# An antibody Fv against a Nocardiaceae DUF3263 protein

The surface covered by the starting Fv on this DUF3263 domain-containing protein combined helices and loops, with an aromatic patch bordered by arginines and acidic side chains.

Target sequence: MTPNERSILEFAERWHRFDGGDEYILPTFGITPAVFYQRVLRLLIVGNSNGMDMPTCELLRQLCYRKLALLRPERTPINGALKLPASPPECA

Starting Fv: VH: QITLKESGPTLVKPTQTLTLTCTFSGFSLSTGPFLLSWIRQPPGKALEWLASIFAKGGTLYNPSLKSRLTVTKDTSKNQVVLTMTNMDPVDTATYYCARLDPHGFDYWGQGTLVTVSS VL: DIQMTQSPSSLSTSVGDRVTITCRASQDIRKFLAWYQQKPGKAPKLLIYDASKLQSGVASRFSGSGSGTDFTFTISSLQPEDVATYFCQQNYKLPLTFGQGTKLEIK

The predicted pose of the binder on its target:
């Protein structure tokens, strides 16, 4: 996991309790909230938890699903239900 | 230099609406991942988080008080305003505005004591 | 809501002594705990975040440890200027909640 990817996960973990912190994503990372949440979700799918426990990883996954549905309303989840692992293997 | 200062009435009667203003300087809500927040402390008791506001006006409220609280901002004046309806003697407290970095509240105003009595 | 319980409620000790204050969360908050110092008539000051990380400009005699539900705040050698109330705060879930505080005095 790169330093940039670690920074993205750390921001997501700290801000999920504040509804994600969307307005600060672009100034902090130079990417849109949609791109940000796509990256967080991809990192969680491949099992990169950065030491987060299972409940926090699940909250972040659910936050990503909600945000991606709202920020990209024309987009449907890949494969209908967006079949992500129920529990990423690296979530402790 | 980062500063925050609360202003408003120090005495209100039961059932009245409290309006407090936080004036801040030395930072902008839009330049960092900060929220401006209201926290109160009844005499001799624990601090209680009331609300936080984002630079673009999104708000988070303590659910136990949500129906009584409104937080707004005036970016042209670097001000955030708390309105709390239906004040009761149990709401007597020192009211602080504070800057929330998601790690914690890193800068606080000096606080203003609001007494609610008939 | 996550309740934060501190122990002891007050403490009286001597300059140079090691001071230990504990904070217990009613549920697992991982490392998302902050410690504050509040002197009489003053606003709180952030000392420790993420359970163990020292805020910029804070003296190194202050430290914190713990994770999950049990946390400890330590002053390695008490100084006269450390007379204050100390309290913890969880940053894991809304509403953000604070401990009731520990009043520290010098004998």
């Amino acid at each position: 996991m790169t330093p940039n990817e670690r920074s993205i996960l750390e921001f997501a973990e700290r801000w999920h309790r504040f509804d994600g912190g969307d307005e600060y994503i672009l100034p902090t990372f130079g990417i849109t909230p949609a791109v940000f949440y796509q990256r967080v979700l991809r990192l969680l799918i491949v099992g990169n938890s950065n030491g987060m426990d299972m409940p926090t990883c699940e909250l972040l996954r659910q936050l990503c699903y909600r945000k991606l549905a709202l920020l990209r309303p024309e987009r449907t989840p890949i494969n209908g239900a967006l079949k992500l692992p129920a529990s990423p293997p690296e979530c402790a | 230099q980062i500063t925050l200062k609360e202003s408003g009435p120090t005495l209100v009667k039961p059932t009245q609406t409290l309006t407090l203003t936080c004036t801040f300087s030395g930072f902008s809500l839009s330049t960092g991942p900060f929220l401006l927040s209201w926290i109160r402390q009844p005499p001799g008791k624990a601090l209680e988080w009331l609300a936080s506001i984002f630079a673009k006006g999104g708000t988070l409220y303590n659910p136990s008080l949500k129906s009584r609280l409104t937080v707004t901002k005036d970016t042209s004046k670097n001000q955030v305003v708390l309105t709390m309806t239906n004040m009761d003697p149990v709401d007597t407290a020192t009211y602080y505005c504070a800057r929330l970095d998601p790690h914690g509240f890193d800068y606080w105003g000096q606080g203003t004591l609001v007494t609610v009595s008939s | 809501d996550i309740q934060m319980t501190q122990s002891p409620s007050s403490l009286s000790t001597s300059v140079g002594d090691r001071v230990t204050i504990t904070c217990r969360a009613s549920q697992d908050i991982r490392k998302f705990l902050a410690w504050y110092q509040q002197k009489p008539g003053k606003a709180p000051k952030l000392l420790i975040y993420d359970a163990s990380k020292l805020q910029s400009g804070v003296a190194s005699r202050f430290s914190g440890s713990g994770s999950g539900t049990d946390f400890t705040f330590t002053i390695s050698s008490l100084q006269p200027e450390d007379v204050a109330t100390y309290f913890c705060q969880q940053n894991y879930k809304l509403p953000l909640t604070f401990g009731q505080g520990t009043k520290l005095e010098i004998k």

Binder residues are marked VH or VL and numbered sequentially along each chain; unmarked residues belong to the target. Initially, VH covered Trp15, Phe18 and Tyr24, while VL met Arg17 and Phe18 and formed salt bridges with Glu13 and Arg14. All structures and outcomes here were predicted by a model, and none was measured.

Each mutant was made from, and compared with, the template, meaning the best design up to that point.

## Tyrosine in place of VL Asn91

Predicted affinity fell with this CDR-L3 substitution. The asparagine had made a backbone hydrogen bond with Arg17. The mutant could not be placed reliably on the target, leaving the cause unclear.

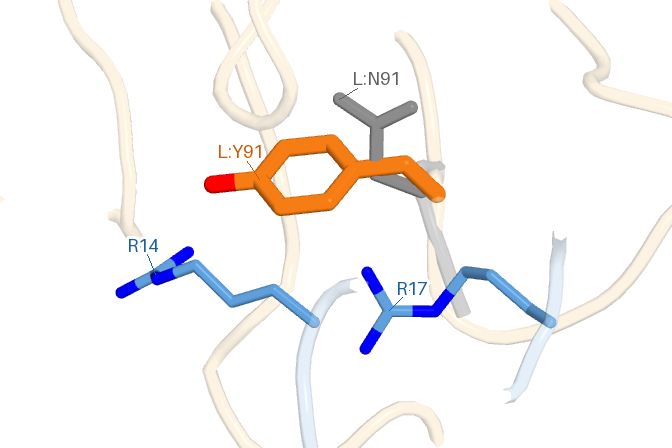
Tyrosine (orange) in place of VL Asn91 (gray), overlaid on the template pose near target Arg14 and Arg17 (blue). Throughout, dashed lines are the polar contacts of just the one model drawn; some don't hold up in repeat predictions, and the text doesn't count them.

## Tyrosine in place of VL Leu94

This mutant was predicted to bind worse. The leucine had rested against Arg17 and Phe18, where a ring may be too bulky, although no dependable pose was available to check this.

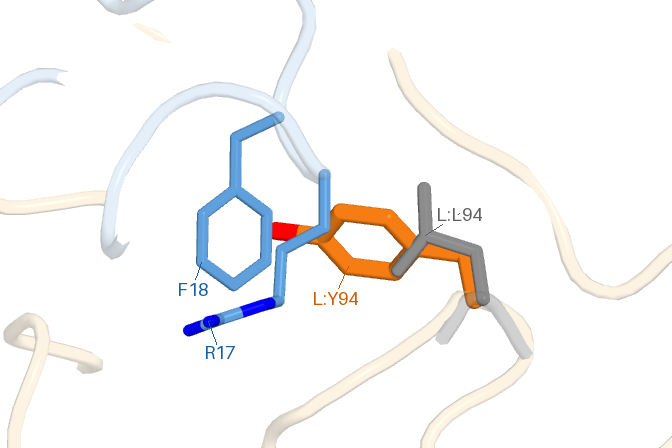
Tyrosine in place of VL Leu94, overlaid on the template pose near Arg17 and Phe18.

## Leucine in place of VH Pro102, phenylalanine in place of VL Leu94

The pair brought a predicted loss. The proline had touched Trp15, and the original leucine Arg17 and Phe18. The new pose was uncertain, and neither substitution could be blamed alone.

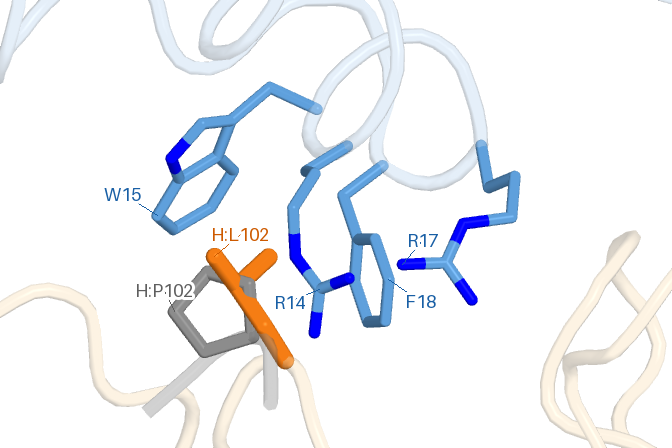
Leucine in place of VH Pro102, near Arg14, Trp15, Arg17 and Phe18.

## Valine in place of VH Ala55

Valine left predicted affinity about the same and was not kept. Of alanine's backbone hydrogen bonds to Glu23 and Tyr24, the first survived, suggesting that this CDR-H2 position tolerated a branched side chain.

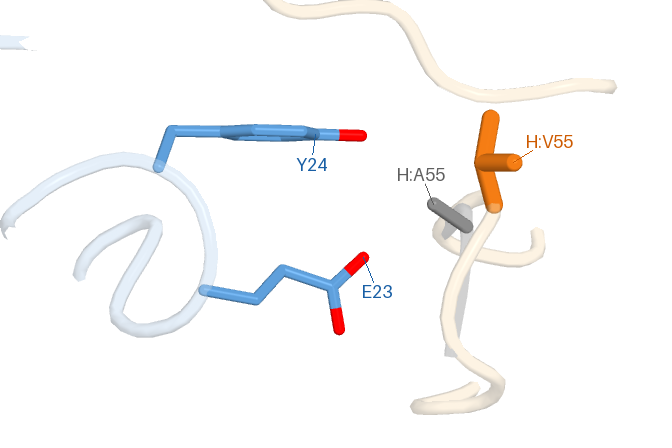
Valine in place of VH Ala55, near Glu23 and Tyr24.

## Lysine in place of VH Gly58, tyrosine in place of VL Lys93

Predicted affinity rose, and this mutant became the template. The glycine had made no lasting contact, whereas VH Lys58 formed a salt bridge with Asp19, despite the like charge of nearby Lys67. VL Lys93 had only grazed Arg17, whereas the tyrosine's broad ring lay against His16 and Leu59. Either extension of the interface could have supplied the gain.

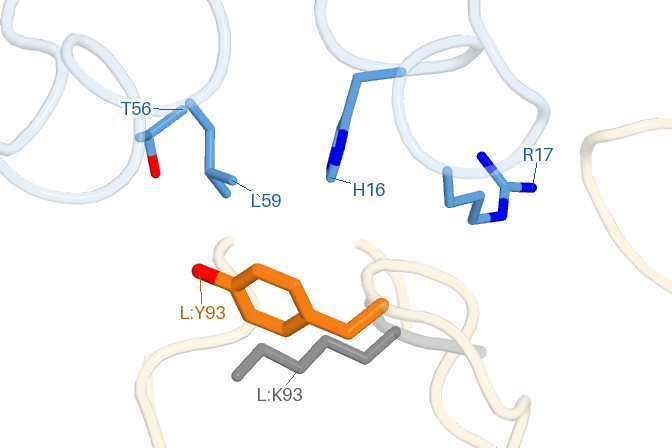
Tyrosine in place of VL Lys93, near His16, Arg17, Thr56 and Leu59.

## Alanine in place of VH Thr31

Predicted affinity was essentially unchanged, and the template stood. Neither residue at this CDR-H1 position engaged the target consistently.

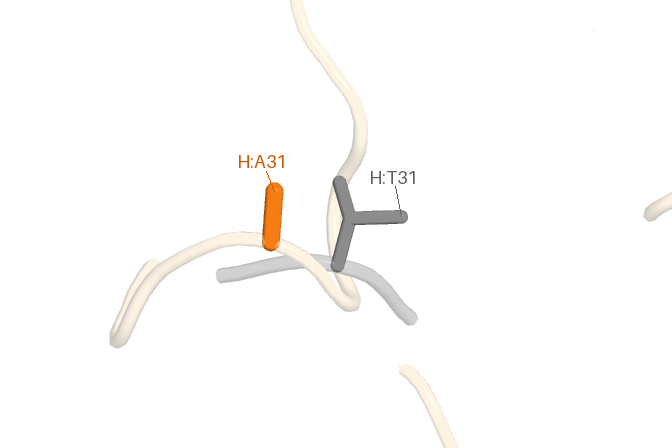
Alanine in place of VH Thr31, with no target residue close enough to draw.

## Isoleucine in place of VH Leu36

The isomer was predicted to bind about as well and was not adopted. Neither side chain held a target contact, although VL Asn91 now packed against Arg17.

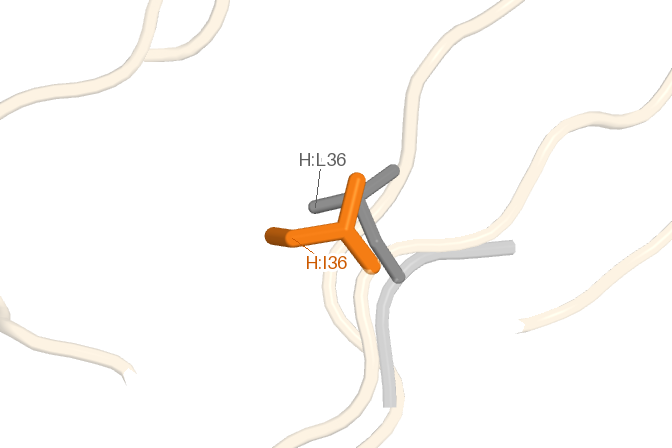
Isoleucine in place of VH Leu36, with no target residue close enough to draw.

## Glutamine in place of VH Phe34, tryptophan in place of VH Leu35

Predicted affinity was lower. Glutamine lost the backbone hydrogen bond to Tyr24, and tryptophan kept leucine's contact with Phe18 but not Trp15. VH Phe54 also left Trp15 and Phe18, so the added bulk may have disturbed neighbouring packing.

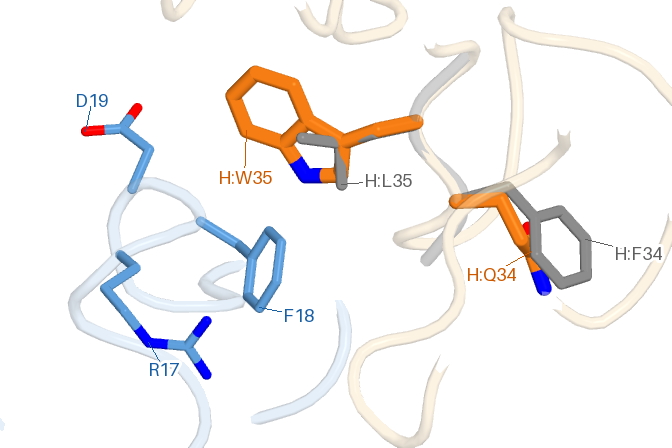
Glutamine and tryptophan in place of VH Phe34 and VH Leu35, near Arg17, Phe18 and Asp19, with the template overlaid on the new pose.

## Leucine in place of VH His103, tyrosines in place of VL Arg30 and VL Asn91

Together these gave a predicted loss. VH Leu103 still touched Arg14, and VL Tyr91 kept the backbone hydrogen bond with Arg17. VL Tyr30 exchanged the Glu13 salt bridge for packing against Pro55, a possible cost that was not isolated.

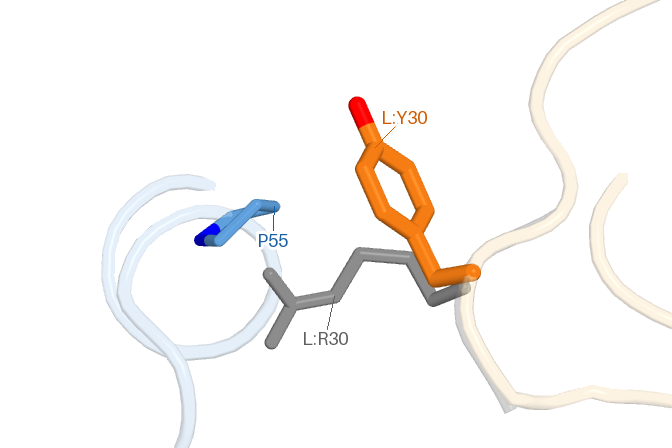
Tyrosine in place of VL Arg30, near Pro55, with the template overlaid on the new pose.

## Histidine in place of VH Phe54, threonine in place of VL Tyr92

Predicted affinity fell sharply. The phenylalanine had nestled among Trp15, Phe18, Gly21, Glu23 and Tyr24, while the tyrosine had packed against Glu13 and His16 and hydrogen-bonded with both and with Thr56. In a shifted pose, histidine merely brushed Phe18, and threonine Arg17. The smaller replacements probably could not fill one or both sites.

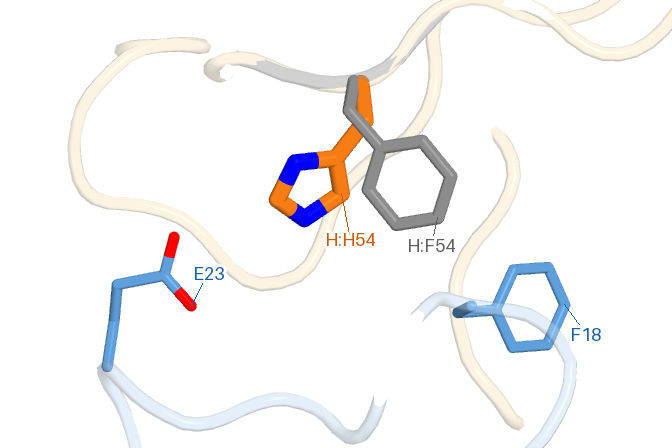
Histidine in place of VH Phe54, near Phe18 and Glu23, with the template overlaid on the new pose.

## Alanine in place of VH Leu35

The alanine mutant was predicted to bind worse. Leucine had contacted Trp15 and Phe18, whereas alanine scarcely reached Tyr24. The Fv moved, separating VH Pro33 from Trp15 and VH Phe54 from Phe18, so in this template the leucine apparently supported the surrounding packing.

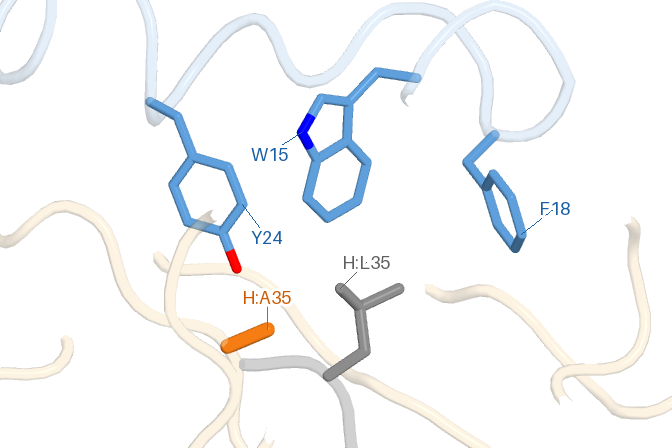
Alanine in place of VH Leu35, near Trp15, Phe18 and Tyr24.

## Serine in place of VL Asp50

Serine lowered predicted affinity. The CDR-L2 aspartate had formed a salt bridge with Arg14, and its short, neutral replacement made no stable contact. Some CDR-L3 contacts with His16 also lapsed. This single substitution suggested that the charge pair mattered.

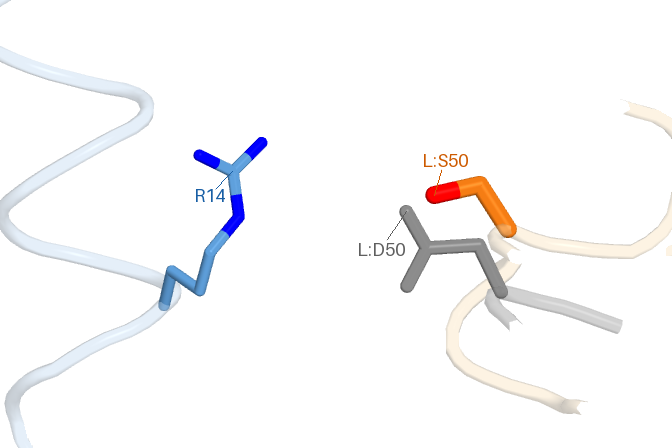
Serine in place of VL Asp50, near Arg14.

## Tyrosine in place of VH Phe34, asparagine in place of VL Arg30, aspartate in place of VL Tyr93

Predicted affinity stayed roughly level, and the template was retained. VH Tyr34 preserved the backbone hydrogen bond to Tyr24. VL Asn30 traded the Glu13 salt bridge for a hydrogen bond with Asp53, and VL Asp93 gave up His16 and Leu59. New hydrogen bonds elsewhere, to Tyr24 and Arg14, may have compensated.

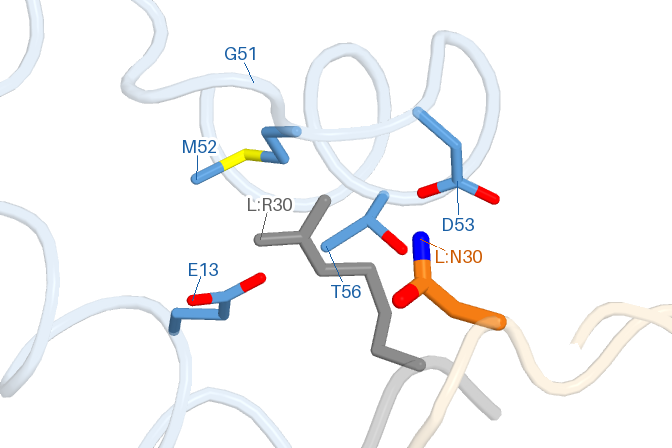
Asparagine in place of VL Arg30, near Glu13, Met52 and Asp53.

## Leucine in place of VH Phe34, phenylalanine in place of VH Leu60, tyrosine in place of VH His103

The result was a predicted gain, and all three entered the template. VH Leu34 lost the backbone hydrogen bond to Tyr24, but CDR-H3 picked up contacts with Tyr24 and Trp15. VH Phe60 and VH Tyr103 kept their predecessors' partners, Phe18 and Arg14 respectively. Broad rings suit both aromatic and guanidinium surfaces, which may have helped, though no contribution was isolated.

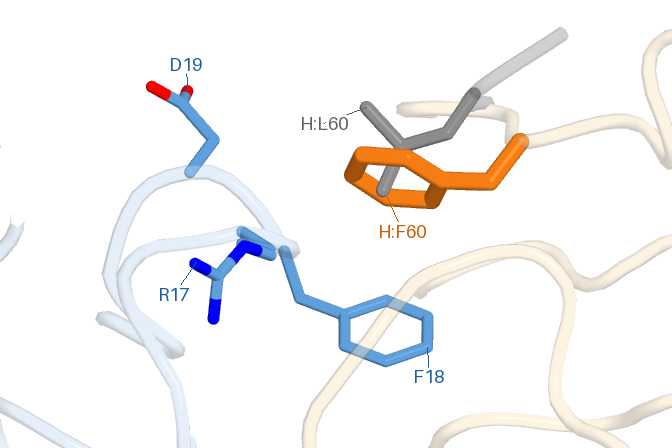
Phenylalanine in place of VH Leu60, near Arg17, Phe18 and Asp19.

## Tryptophan in place of VH Pro33, aspartate in place of VL Phe32

This mutant was predicted to bind far worse. Proline had touched Glu23, Tyr24 and Pro27; tryptophan reached Phe11, Trp15, Tyr24 and Thr28. Aspartate replaced packing against Glu13 and Arg14 with a salt bridge to Arg14. These plausible contacts did not explain so large a loss, although VH Leu100 parted from Trp15 and Tyr24.

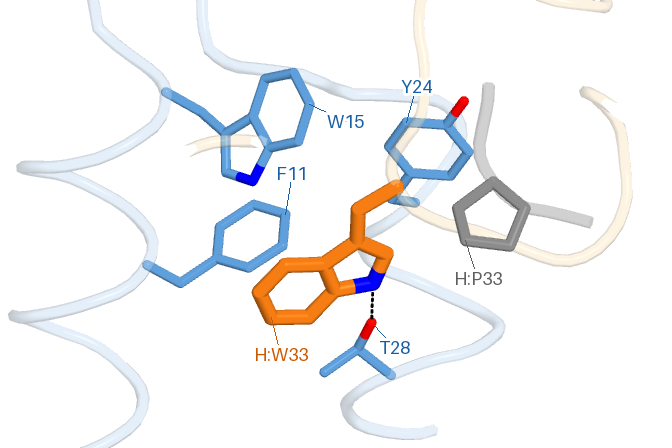
Tryptophan in place of VH Pro33, near Phe11, Trp15, Tyr24 and Thr28, with the template overlaid on the new pose.

## Tyrosines in place of VH Lys58 and VL Lys31, valine in place of VH Phe60

Predicted affinity fell. VH Tyr58 still met Asp19, and VH Val60 still met Phe18, but VL Tyr31 lost the lysine's salt bridge with Glu10. Removing positive charges near acidic residues, or offering Phe18 less surface, may have been responsible.

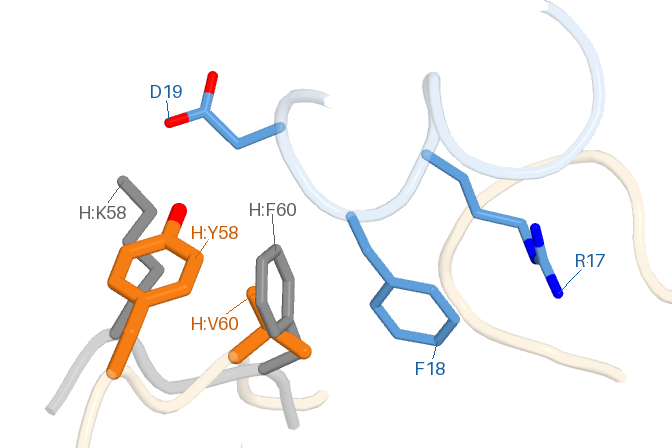
Tyrosine and valine in place of VH Lys58 and VH Phe60, near Arg17, Phe18 and Asp19.

## Alanine in place of VH Leu35

This time predicted affinity was higher, and the alanine was carried forward. Leucine had contacted Trp15, Phe18 and Tyr24, while alanine made no persistent contact. The Fv shifted, loosening its hold on Glu23 but returning VH Pro33 and VH Phe54 to Trp15. The same substitution had caused a predicted loss before VH positions 34, 60 and 103 changed; in their new company, a small side chain perhaps let the interface settle.

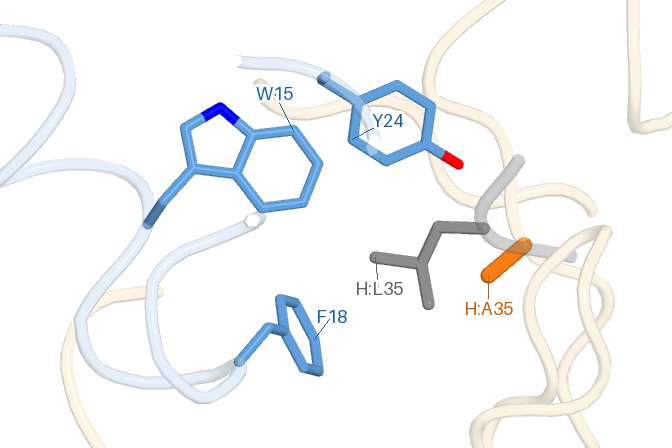
Alanine in place of VH Leu35, near Trp15, Phe18 and Tyr24.

## Leucine in place of VH Phe60, threonine in place of VL Leu94

A large predicted loss followed. VH Phe60 had covered Phe18 and Asp19, and VL Leu94 had covered Arg17 and Phe18. In the altered pose, VH Leu60 held no contact and VL Thr94 only skimmed Arg17. Withdrawing from Phe18 at both positions probably contributed.

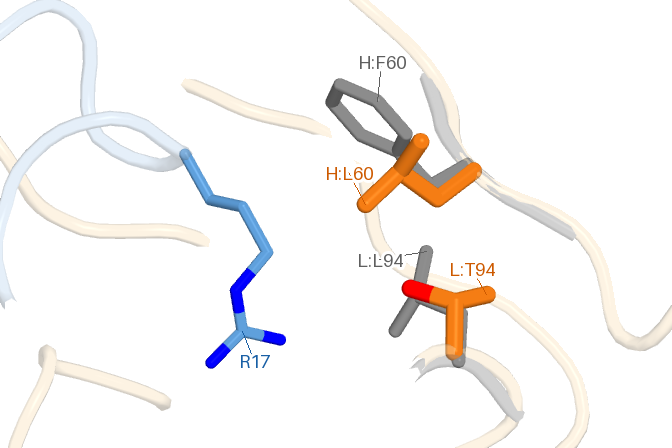
Leucine and threonine in place of VH Phe60 and VL Leu94, near Arg17, with the template overlaid on the new pose.

## The resulting Fv and the target's preferences

The best design carried VH Leu34, VH Ala35, VH Lys58, VH Phe60, VH Tyr103 and VL Tyr93. Its interface was modelled with confidence, and its predicted affinity was far higher than that of the starting Fv.

Final Fv: VH: QITLKESGPTLVKPTQTLTLTCTFSGFSLSTGPLALSWIRQPPGKALEWLASIFAKGKTFYNPSLKSRLTVTKDTSKNQVVLTMTNMDPVDTATYYCARLDPYGFDYWGQGTLVTVSS VL: DIQMTQSPSSLSTSVGDRVTITCRASQDIRKFLAWYQQKPGKAPKLLIYDASKLQSGVASRFSGSGSGTDFTFTISSLQPEDVATYFCQQNYYLPLTFGQGTKLEIK

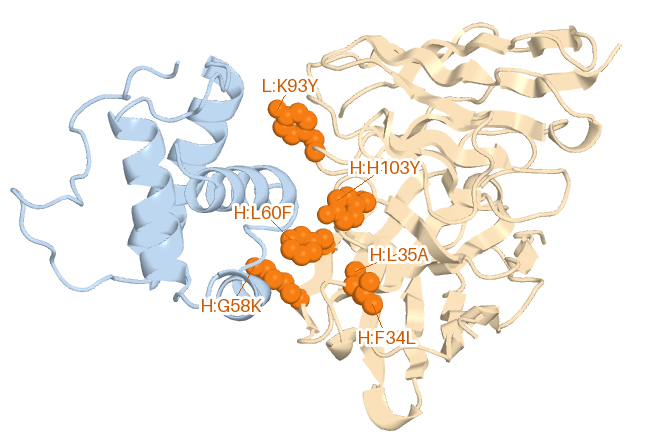
The final complex, with the target pale blue, the binder pale orange and side chains differing from the start as orange spheres.

The predictions favored nonpolar cover for the aromatic patch: VH Pro33 and VH Phe54 over Trp15 and Tyr24, VH Pro102 against Trp15, and VH Phe60 and VL Leu94 around Phe18. At the border, they favored complementary charges, VL Asp50 for Arg14 and VH Lys58 for Asp19, together with aromatic rings at VH 103 and VL 32, 92 and 93 along Glu13, Arg14 and His16. Most of these preferences were inferred from combined substitutions.

They disfavored tyrosine at VL 91 or VL 94 and removal of the charge at VL 50. The largest predicted losses came from paired substitutions that shrank packing side chains or combined a bulky VH 33 with an acidic VL 32. The preferred size at VH 35 depended on the template, with alanine favored in the final setting.